Q: The target is a head-tail adaptor protein from Burkholderiales: MRIGQLDVRLTFQHPSGALDELGQPIPGGLQDVATVWAAVRPMGSNERVAAAQAQSGQTHVVTTRWSAALAAATGAWSVRLGARTFDVIGLPRCPDEGRQWLVFDCAERVPQ

The starting design is a 70-residue minibinder: SEEKEKLIKKQKEKMVKFLKKKSPSKSIREAWKKQDDFVEENGLEDEVTDELNEEMDKIIDRLKAEEAAQ

Structure prediction before any mutation:
Amino acid sequence: MRIGQLDVRLTFQHPSGALDELGQPIPGGLQDVATVWAAVRPMGSNERVAAAQAQSGQTHVVTTRWSAALAAATGAWSVRLGARTFDVIGLPRCPDEGRQWLVFDCAERVPQ
Amino acid sequence: SEEKEKLIKKQKEKMVKFLKKKSPSKSIREAWKKQDDFVEENGLEDEVTDELNEEMDKIIDRLKAEEAAQ
Repeated sequence: MRIGQLDVRLTFQHPSGALDELGQPIPGGLQDVATVWAAVRPMGSNERVAAAQAQSGQTHVVTTRWSAALAAATGAWSVRLGARTFDVIGLPRCPDEGRQWLVFDCAERVPQ
Repeated sequence: SEEKEKLIKKQKEKMVKFLKKKSPSKSIREAWKKQDDFVEENGLEDEVTDELNEEMDKIIDRLKAEEAAQ
């Protein structure tokens, strides 16, 4: 697998789980997990066709250095790159089953 | 052990020199490959490896910030 240069600074976030005074979840609350150097790659044409057939909405592949904090990511997480926001799709992968790299399938939110 | 601690110290110094010589912005991936090789060659335990790699991330952040300020 070819991993690009780790030249993009990303902030990973997950839902905070915070509750209001009535014990109800606060919608949209996010908690920063980590800010890391990563490679962000837009999907090629064949990958976009396959993603559309799977109804995933995936637009990008994100690669980071492995860490316990990021290995815990789920599809509820999101990623910030400045003003750009990406939703994590599913669970991250470890290409070599080691503790070296994490690969995230991501869908970029389109600005309104 | 004390011998492994000395090897780890030397490895950190090597990685700082490598990143400065080859530009941090263009050599991070190669630096991690060298670090992973070091860990495997010396049979470092996961806990030691995690700490070493956390320090590596900090070194990379610092050197990238210095490079950007030029």

Where do they meet?

A: Along the binder's second and third helices. Binder I28, R29 and W32 lie against target I3, L6, R65 and W101. Binder D36, D50 and D61 form salt bridges with target R65, R99 and R9, respectively, and binder K64 rests on target W37. The structures here are computed, and every effect on binding is a prediction drawn from them, not a measurement.

Q: What happens with D50→E/D61→E in the binder?

A: These third-helix aspartates pair with target R99 and R9, and D61 also hydrogen-bonds to target W37. The candidate underperforms the start in silico and has no reliable docked position. Both charges survive, so the extra side-chain length may be the trouble at one or both sites.

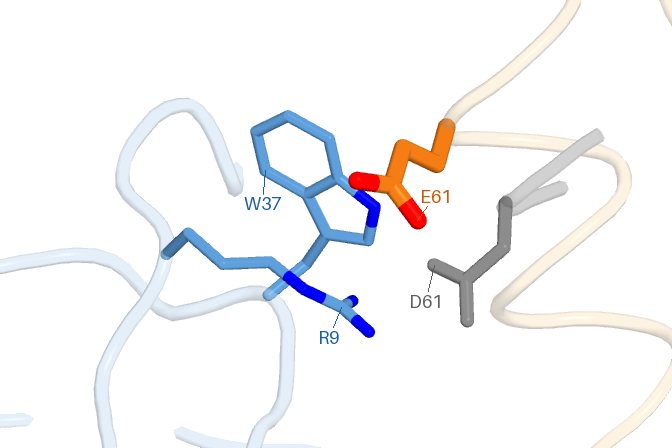
D61→E beside target R9 and W37, with the old side chain gray, the new one orange and target residues blue. Each close-up shows one of several predicted models, with close polar atoms joined by dashes; a bond that most other predictions lack is treated as absent in the text.

Q: What about K26→F/D36→R?

A: In the second helix, K26 grazes target Q5, while D36 pairs with target R65 and touches target Q100. The substitutions are expected to hurt badly, and the binding mode becomes uncertain. An arginine facing R65 would plausibly turn attraction into repulsion, though F26 may contribute.

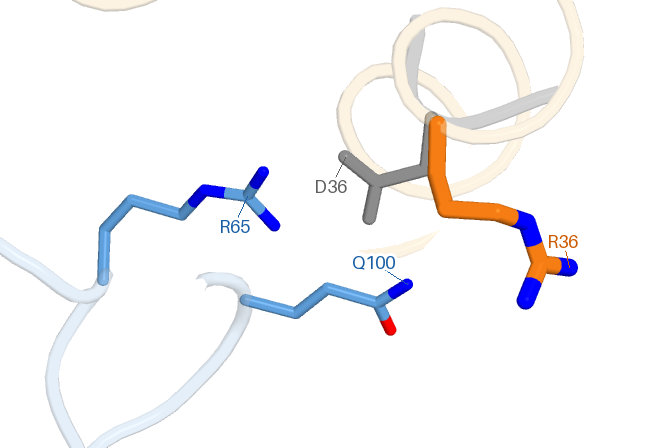
D36→R near target R65 and Q100, overlaid on the earlier pose.

Q: And I28→R/W32→R?

A: I28 leans on target L6, and W32 on target R65 and W101. This candidate underperforms by a wide margin in silico, with no dependable placement. Two positive charges probably suit neither the nonpolar patch nor the target arginine beside it.

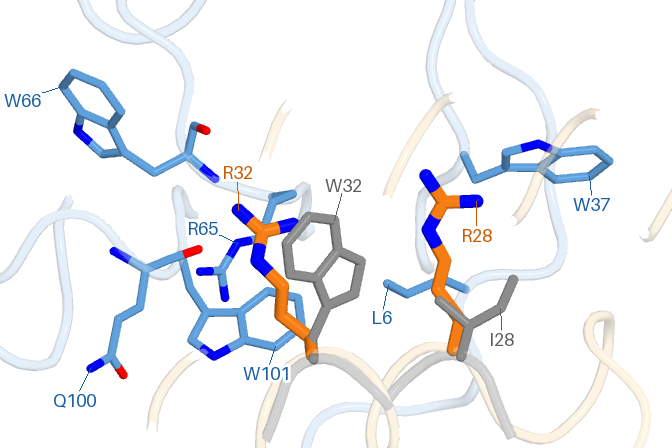
I28→R and W32→R among target L6, R65 and W101, superimposed on the earlier pose.

Q: How does S23→A/P24→E/S27→D/R29→P fare?

A: The first three, around the start of the second helix, make no lasting target contact. R29 touches target I3 and hydrogen-bonds to its backbone. The set is expected to hurt, and no clear complex emerges. Proline cannot offer that bond and may distort the helix, but the four effects cannot be separated.

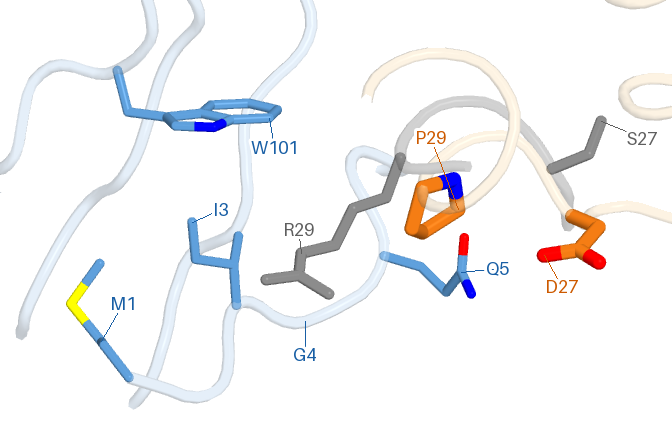
R29→P and S27→D near target I3, Q5 and W101, shown on the earlier pose.

Q: What of I28→Q/W32→T/D46→E/K64→R?

A: I28 and W32 cover target L6, R65 and W101. In the third helix, D46 brushes target R99 and K64 lies on target W37. In silico the candidate underperforms, and its docking is unsettled. Losing nonpolar surface at 28 and 32 is a likely cause, since the other two substitutions are conservative.

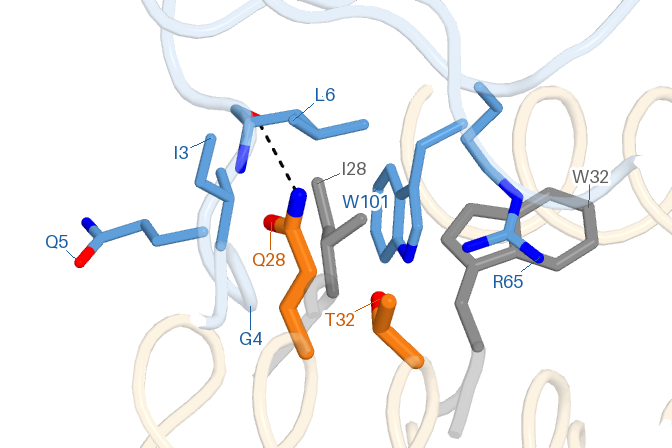
I28→Q and W32→T near target L6, R65 and W101.

Q: Suppose the binder takes K26→N/R29→Y/D36→I/K64→N?

A: The original residues meet target Q5 (lightly), I3, R65 with Q100, and W37, in that order. Replacing them is expected to hurt greatly and leaves no trustworthy pose. Isoleucine cannot form the salt bridge to R65, one possible cause among several.

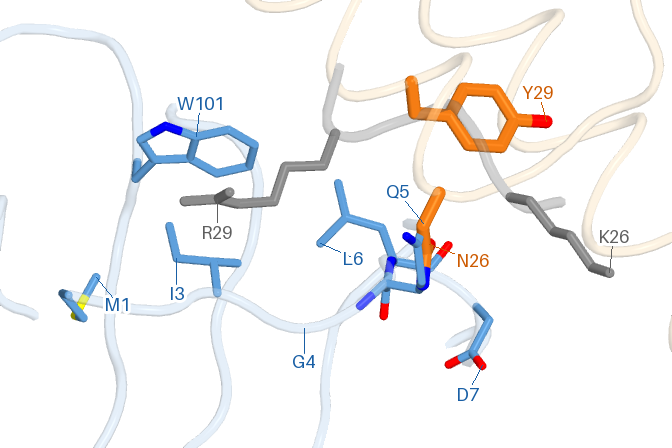
R29→Y and K26→N near target I3, Q5 and L6, overlaid on the earlier pose.

Q: What does R29→E/N53→A do?

A: R29 bonds to the backbone of target I3, and N53, in the third helix, just reaches target R65. The pair underperforms heavily in silico, without a well-defined complex. Glutamate may be a poor neighbor for backbone carbonyls and nonpolar side chains, while alanine gives up a polar group near R65.

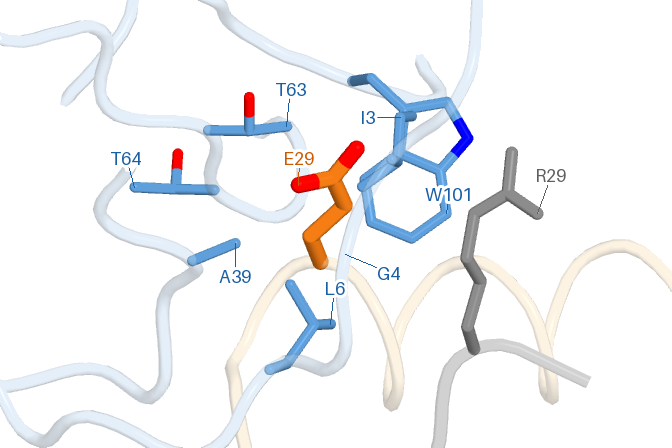
R29→E near target I3, L6 and W101, superimposed on the earlier pose.

Q: And K22→I/S25→M/R29→K/V39→E?

A: Of these, only R29 keeps steady contact with the target, at I3. The combination is expected to hurt, and the binder's position is uncertain. Lysine retains the charge, so charge alone may not suffice at 29, although the other substitutions could disturb the binder's fold.

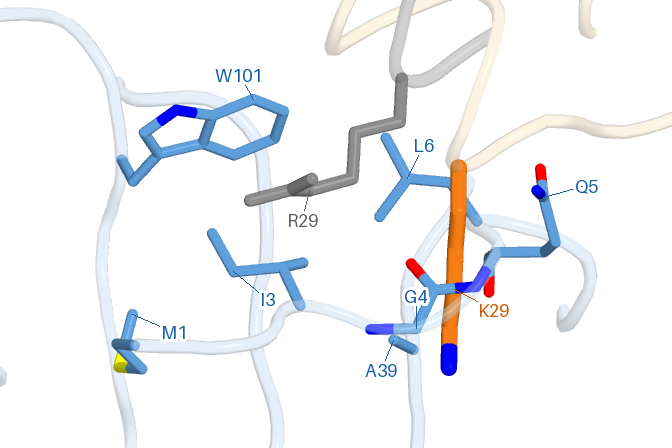
R29→K near target I3, L6 and W101, shown on the earlier pose.

Q: How about S27→A/D46→V/I60→F/K64→P?

A: S27 has no steady partner, D46 skims target R99, and I60 and K64 touch target W37, I60 only faintly. This one underperforms severely in silico and yields no convincing pose. Valine removes an acid near R99 and proline may break the third helix; either could matter.

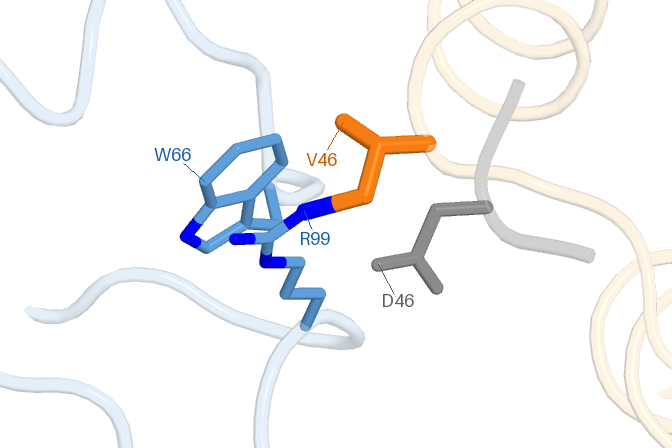
D46→V beside target W66 and R99.

Q: What comes of I28→A/D36→K?

A: I28 contacts target L6, and D36 contacts target R65 and Q100. A large loss follows in silico: the candidate underperforms and cannot be placed reliably, so the start is still the current lead. Alanine probably covers less of L6, and lysine sets a like charge against R65.

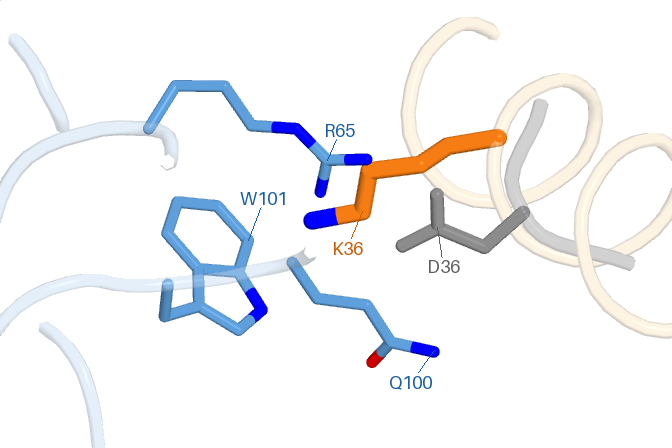
D36→K near target R65, Q100 and W101, overlaid on the earlier pose.

Q: What happens with R29→M/T49→I?

A: R29 has its contact and backbone bond with target I3, while T49, in the third helix, has no steady partner. The pair is expected to help greatly and becomes the current lead. M29 settles against target Q5, L6 and W101, and I49 against target R99. Binder W32 shifts from target W101 to L6, and binder D46 now engages R99. Binder D50 trades its R99 salt bridge for contact with target W66, and binder D61 loses its hydrogen bond to target W37. Flexible, uncharged methionine plausibly fits the nonpolar patch, though I49 may share the credit.

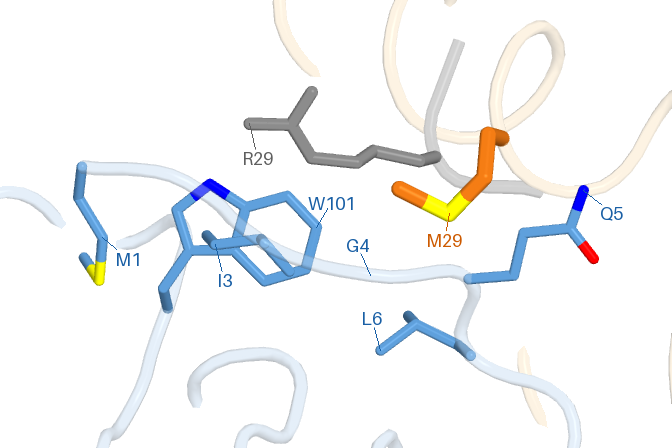
R29→M among target Q5, L6 and W101.

Q: From there, what about D46→E/D57→L?

A: D46 now forms a salt bridge with target R99. D57, also in the third helix, pairs with target R9, touches target V36 and bonds to the backbone of target W37. The substitutions are expected to hurt badly, with no credible pose remaining. Leucine can make neither of D57's polar interactions, which seems the likelier cause.

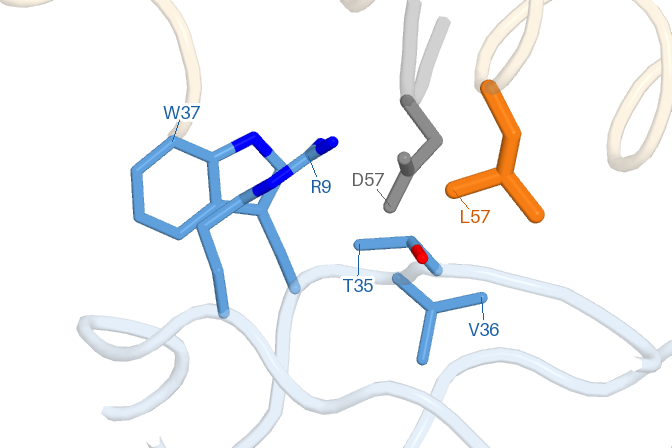
D57→L beside target R9, V36 and W37.

Q: And K12→L/W32→F/Q35→L/I60→V?

A: K12 and Q35 lack steady target contacts, W32 lies on target L6 and R65, and I60 on target W37. The candidate outperforms the current lead in silico and replaces it. F32 and V60 keep the same partners, and neither leucine gains one. Binder M29 adds target I3, binder D50 adds target S67, and binder N53 hydrogen-bonds to target R65. The smaller side chains may let the helices seat better, but no single substitution can be credited.

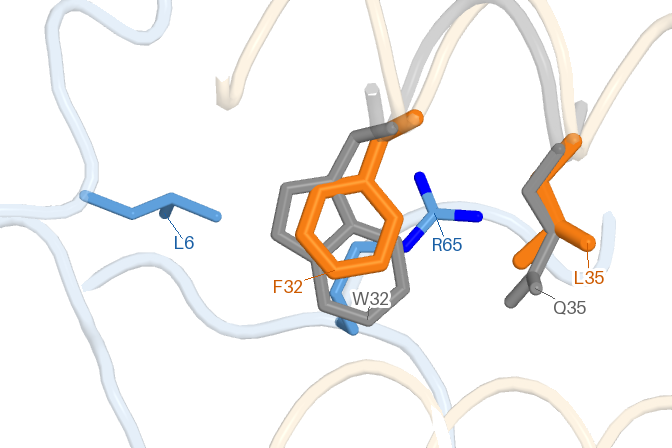
W32→F and Q35→L near target L6 and R65.

Q: What does F32→L/D36→Q/I49→Y/N53→D do?

A: F32 touches target L6 and R65, D36 pairs with R65, and I49 rests on target R99. N53 hydrogen-bonds to R65 and to the backbone of target W66. In silico this underperforms markedly, and the docking becomes unreliable. Three of R65's partners change at once, and losing the ring and the existing salt bridge may be costly.

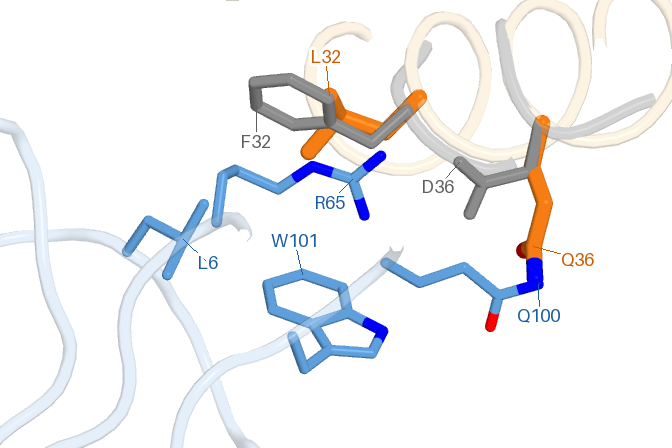
D36→Q and F32→L near target L6, R65 and Q100, superimposed on the earlier pose.

Q: How does M29→R/D57→E fare?

A: M29 spans target I3, Q5, L6 and W101, while D57 holds target R9, V36 and W37. The pair is expected to hurt considerably. E57 keeps the aspartate's contacts, but R29 retains only I3, with the backbone bond restored. Other contacts shuffle: binder D50 regains its salt bridge to target R99, while binder I49 loses touch with that arginine. The reduced coverage at 29 is the likelier explanation.

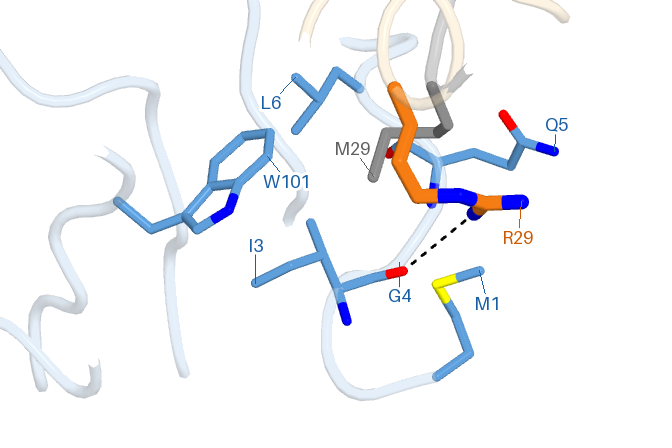
M29→R near target I3, Q5, L6 and W101.

Q: What about Q11→F/E55→G?

A: Q11 is in the first helix and E55 in the third, and neither touches the target steadily. Together they are expected to help, making this the current lead. The new residues also stay clear of the target, while binder D61 and K64 lose hydrogen bonds to target W37 and the target L6 backbone, respectively. The contacts do not explain the gain.

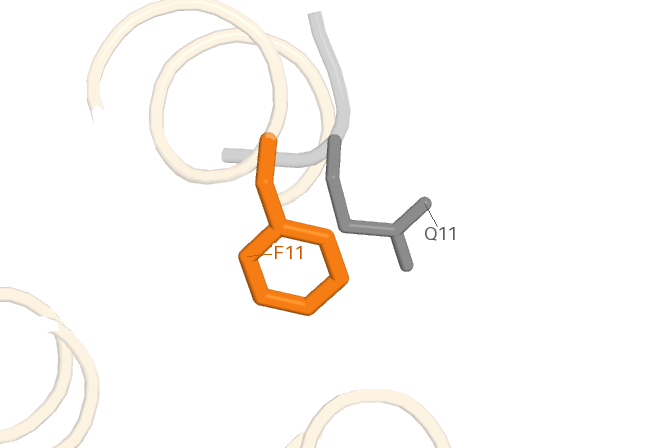
Q11→F, with no target residue close enough to draw.

Q: And F32→I/D36→V/D57→E/D61→L?

A: F32 sits on target L6 and R65, and D36 pairs with R65. D57 and D61 both pair with target R9 and contact target W37. The candidate underperforms sharply in silico, with no secure placement. Removing two acids that face arginines, along with the aromatic ring, probably accounts for much of that.

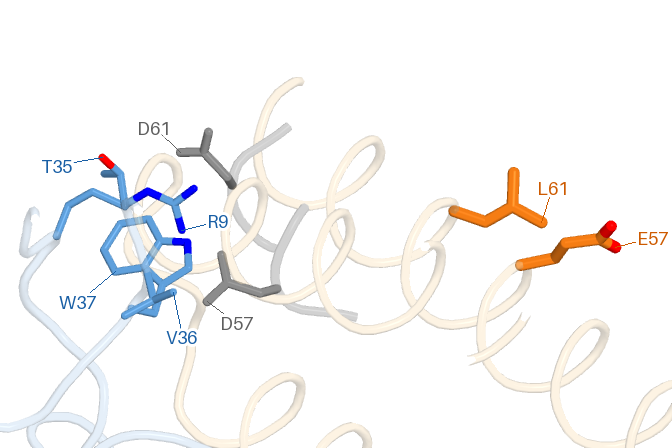
D57→E and D61→L near target R9, V36 and W37, shown on the earlier pose.

Q: What happens with M29→R/V60→I?

A: M29 lies against target Q5, L6 and W101, and V60 against target W37. This is expected to hurt a great deal. I60 still touches W37, whereas R29 exchanges methionine's contacts for hydrogen bonds to the backbone of target I3 and G4. Both reversions to arginine accompany large losses, suggesting that nonpolar contact is worth more here than those bonds.

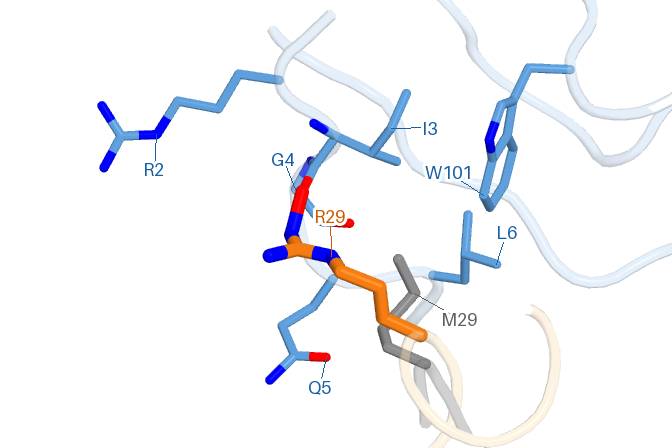
M29→R near target I3, G4, L6 and W101.

Q: Which design comes out best overall?

A: The one carrying Q11→F/K12→L/R29→M/W32→F/Q35→L/T49→I/E55→G/I60→V. It far outperforms the start in silico, and its interface is predicted with confidence.

Its sequence is: SEEKEKLIKKFLEKMVKFLKKKSPSKSIMEAFKKLDDFVEENGLEDEVIDELNEGMDKIVDRLKAEEAAQ

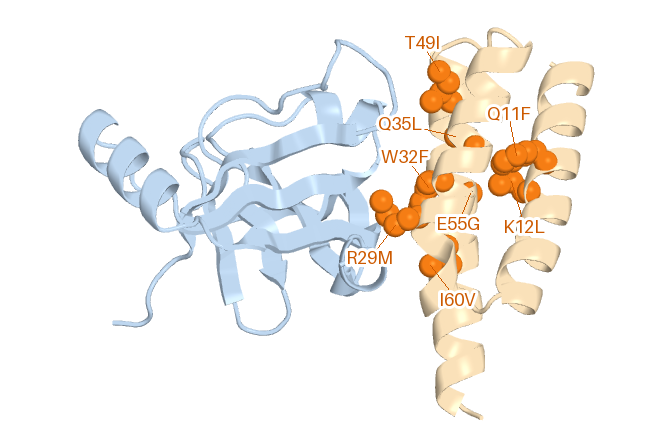
The whole final complex, with the target pale blue, the binder pale orange and side chains that differ from the start as orange spheres.

Q: What does this target want from a binder?

A: The predictions favor a nonpolar cluster on the binder's second helix: isoleucine at 28 against target L6, methionine at 29 against target Q5, L6 and W101, and an aromatic ring at 32 against L6 and target R65.

They also favor acids facing the target's arginines, with binder D36 at R65, D46 at R99, and D57 and D61 at R9. Binder N53 adds hydrogen bonds to R65 and the target W66 backbone, and binder D50 meets the target's stretch from W66 to A68. Binder I49 covers R99, while binder V60 and K64 lie on target W37.

The modelled results argue against charged or polar residues in the nonpolar cluster, replacing the acid at 36, nonpolar residues at 46, 57 or 61, and proline within the contacting helices. Even lengthening aspartate to glutamate appears only in candidates that underperform. Every candidate changes several positions at once, so each of these preferences is an inference.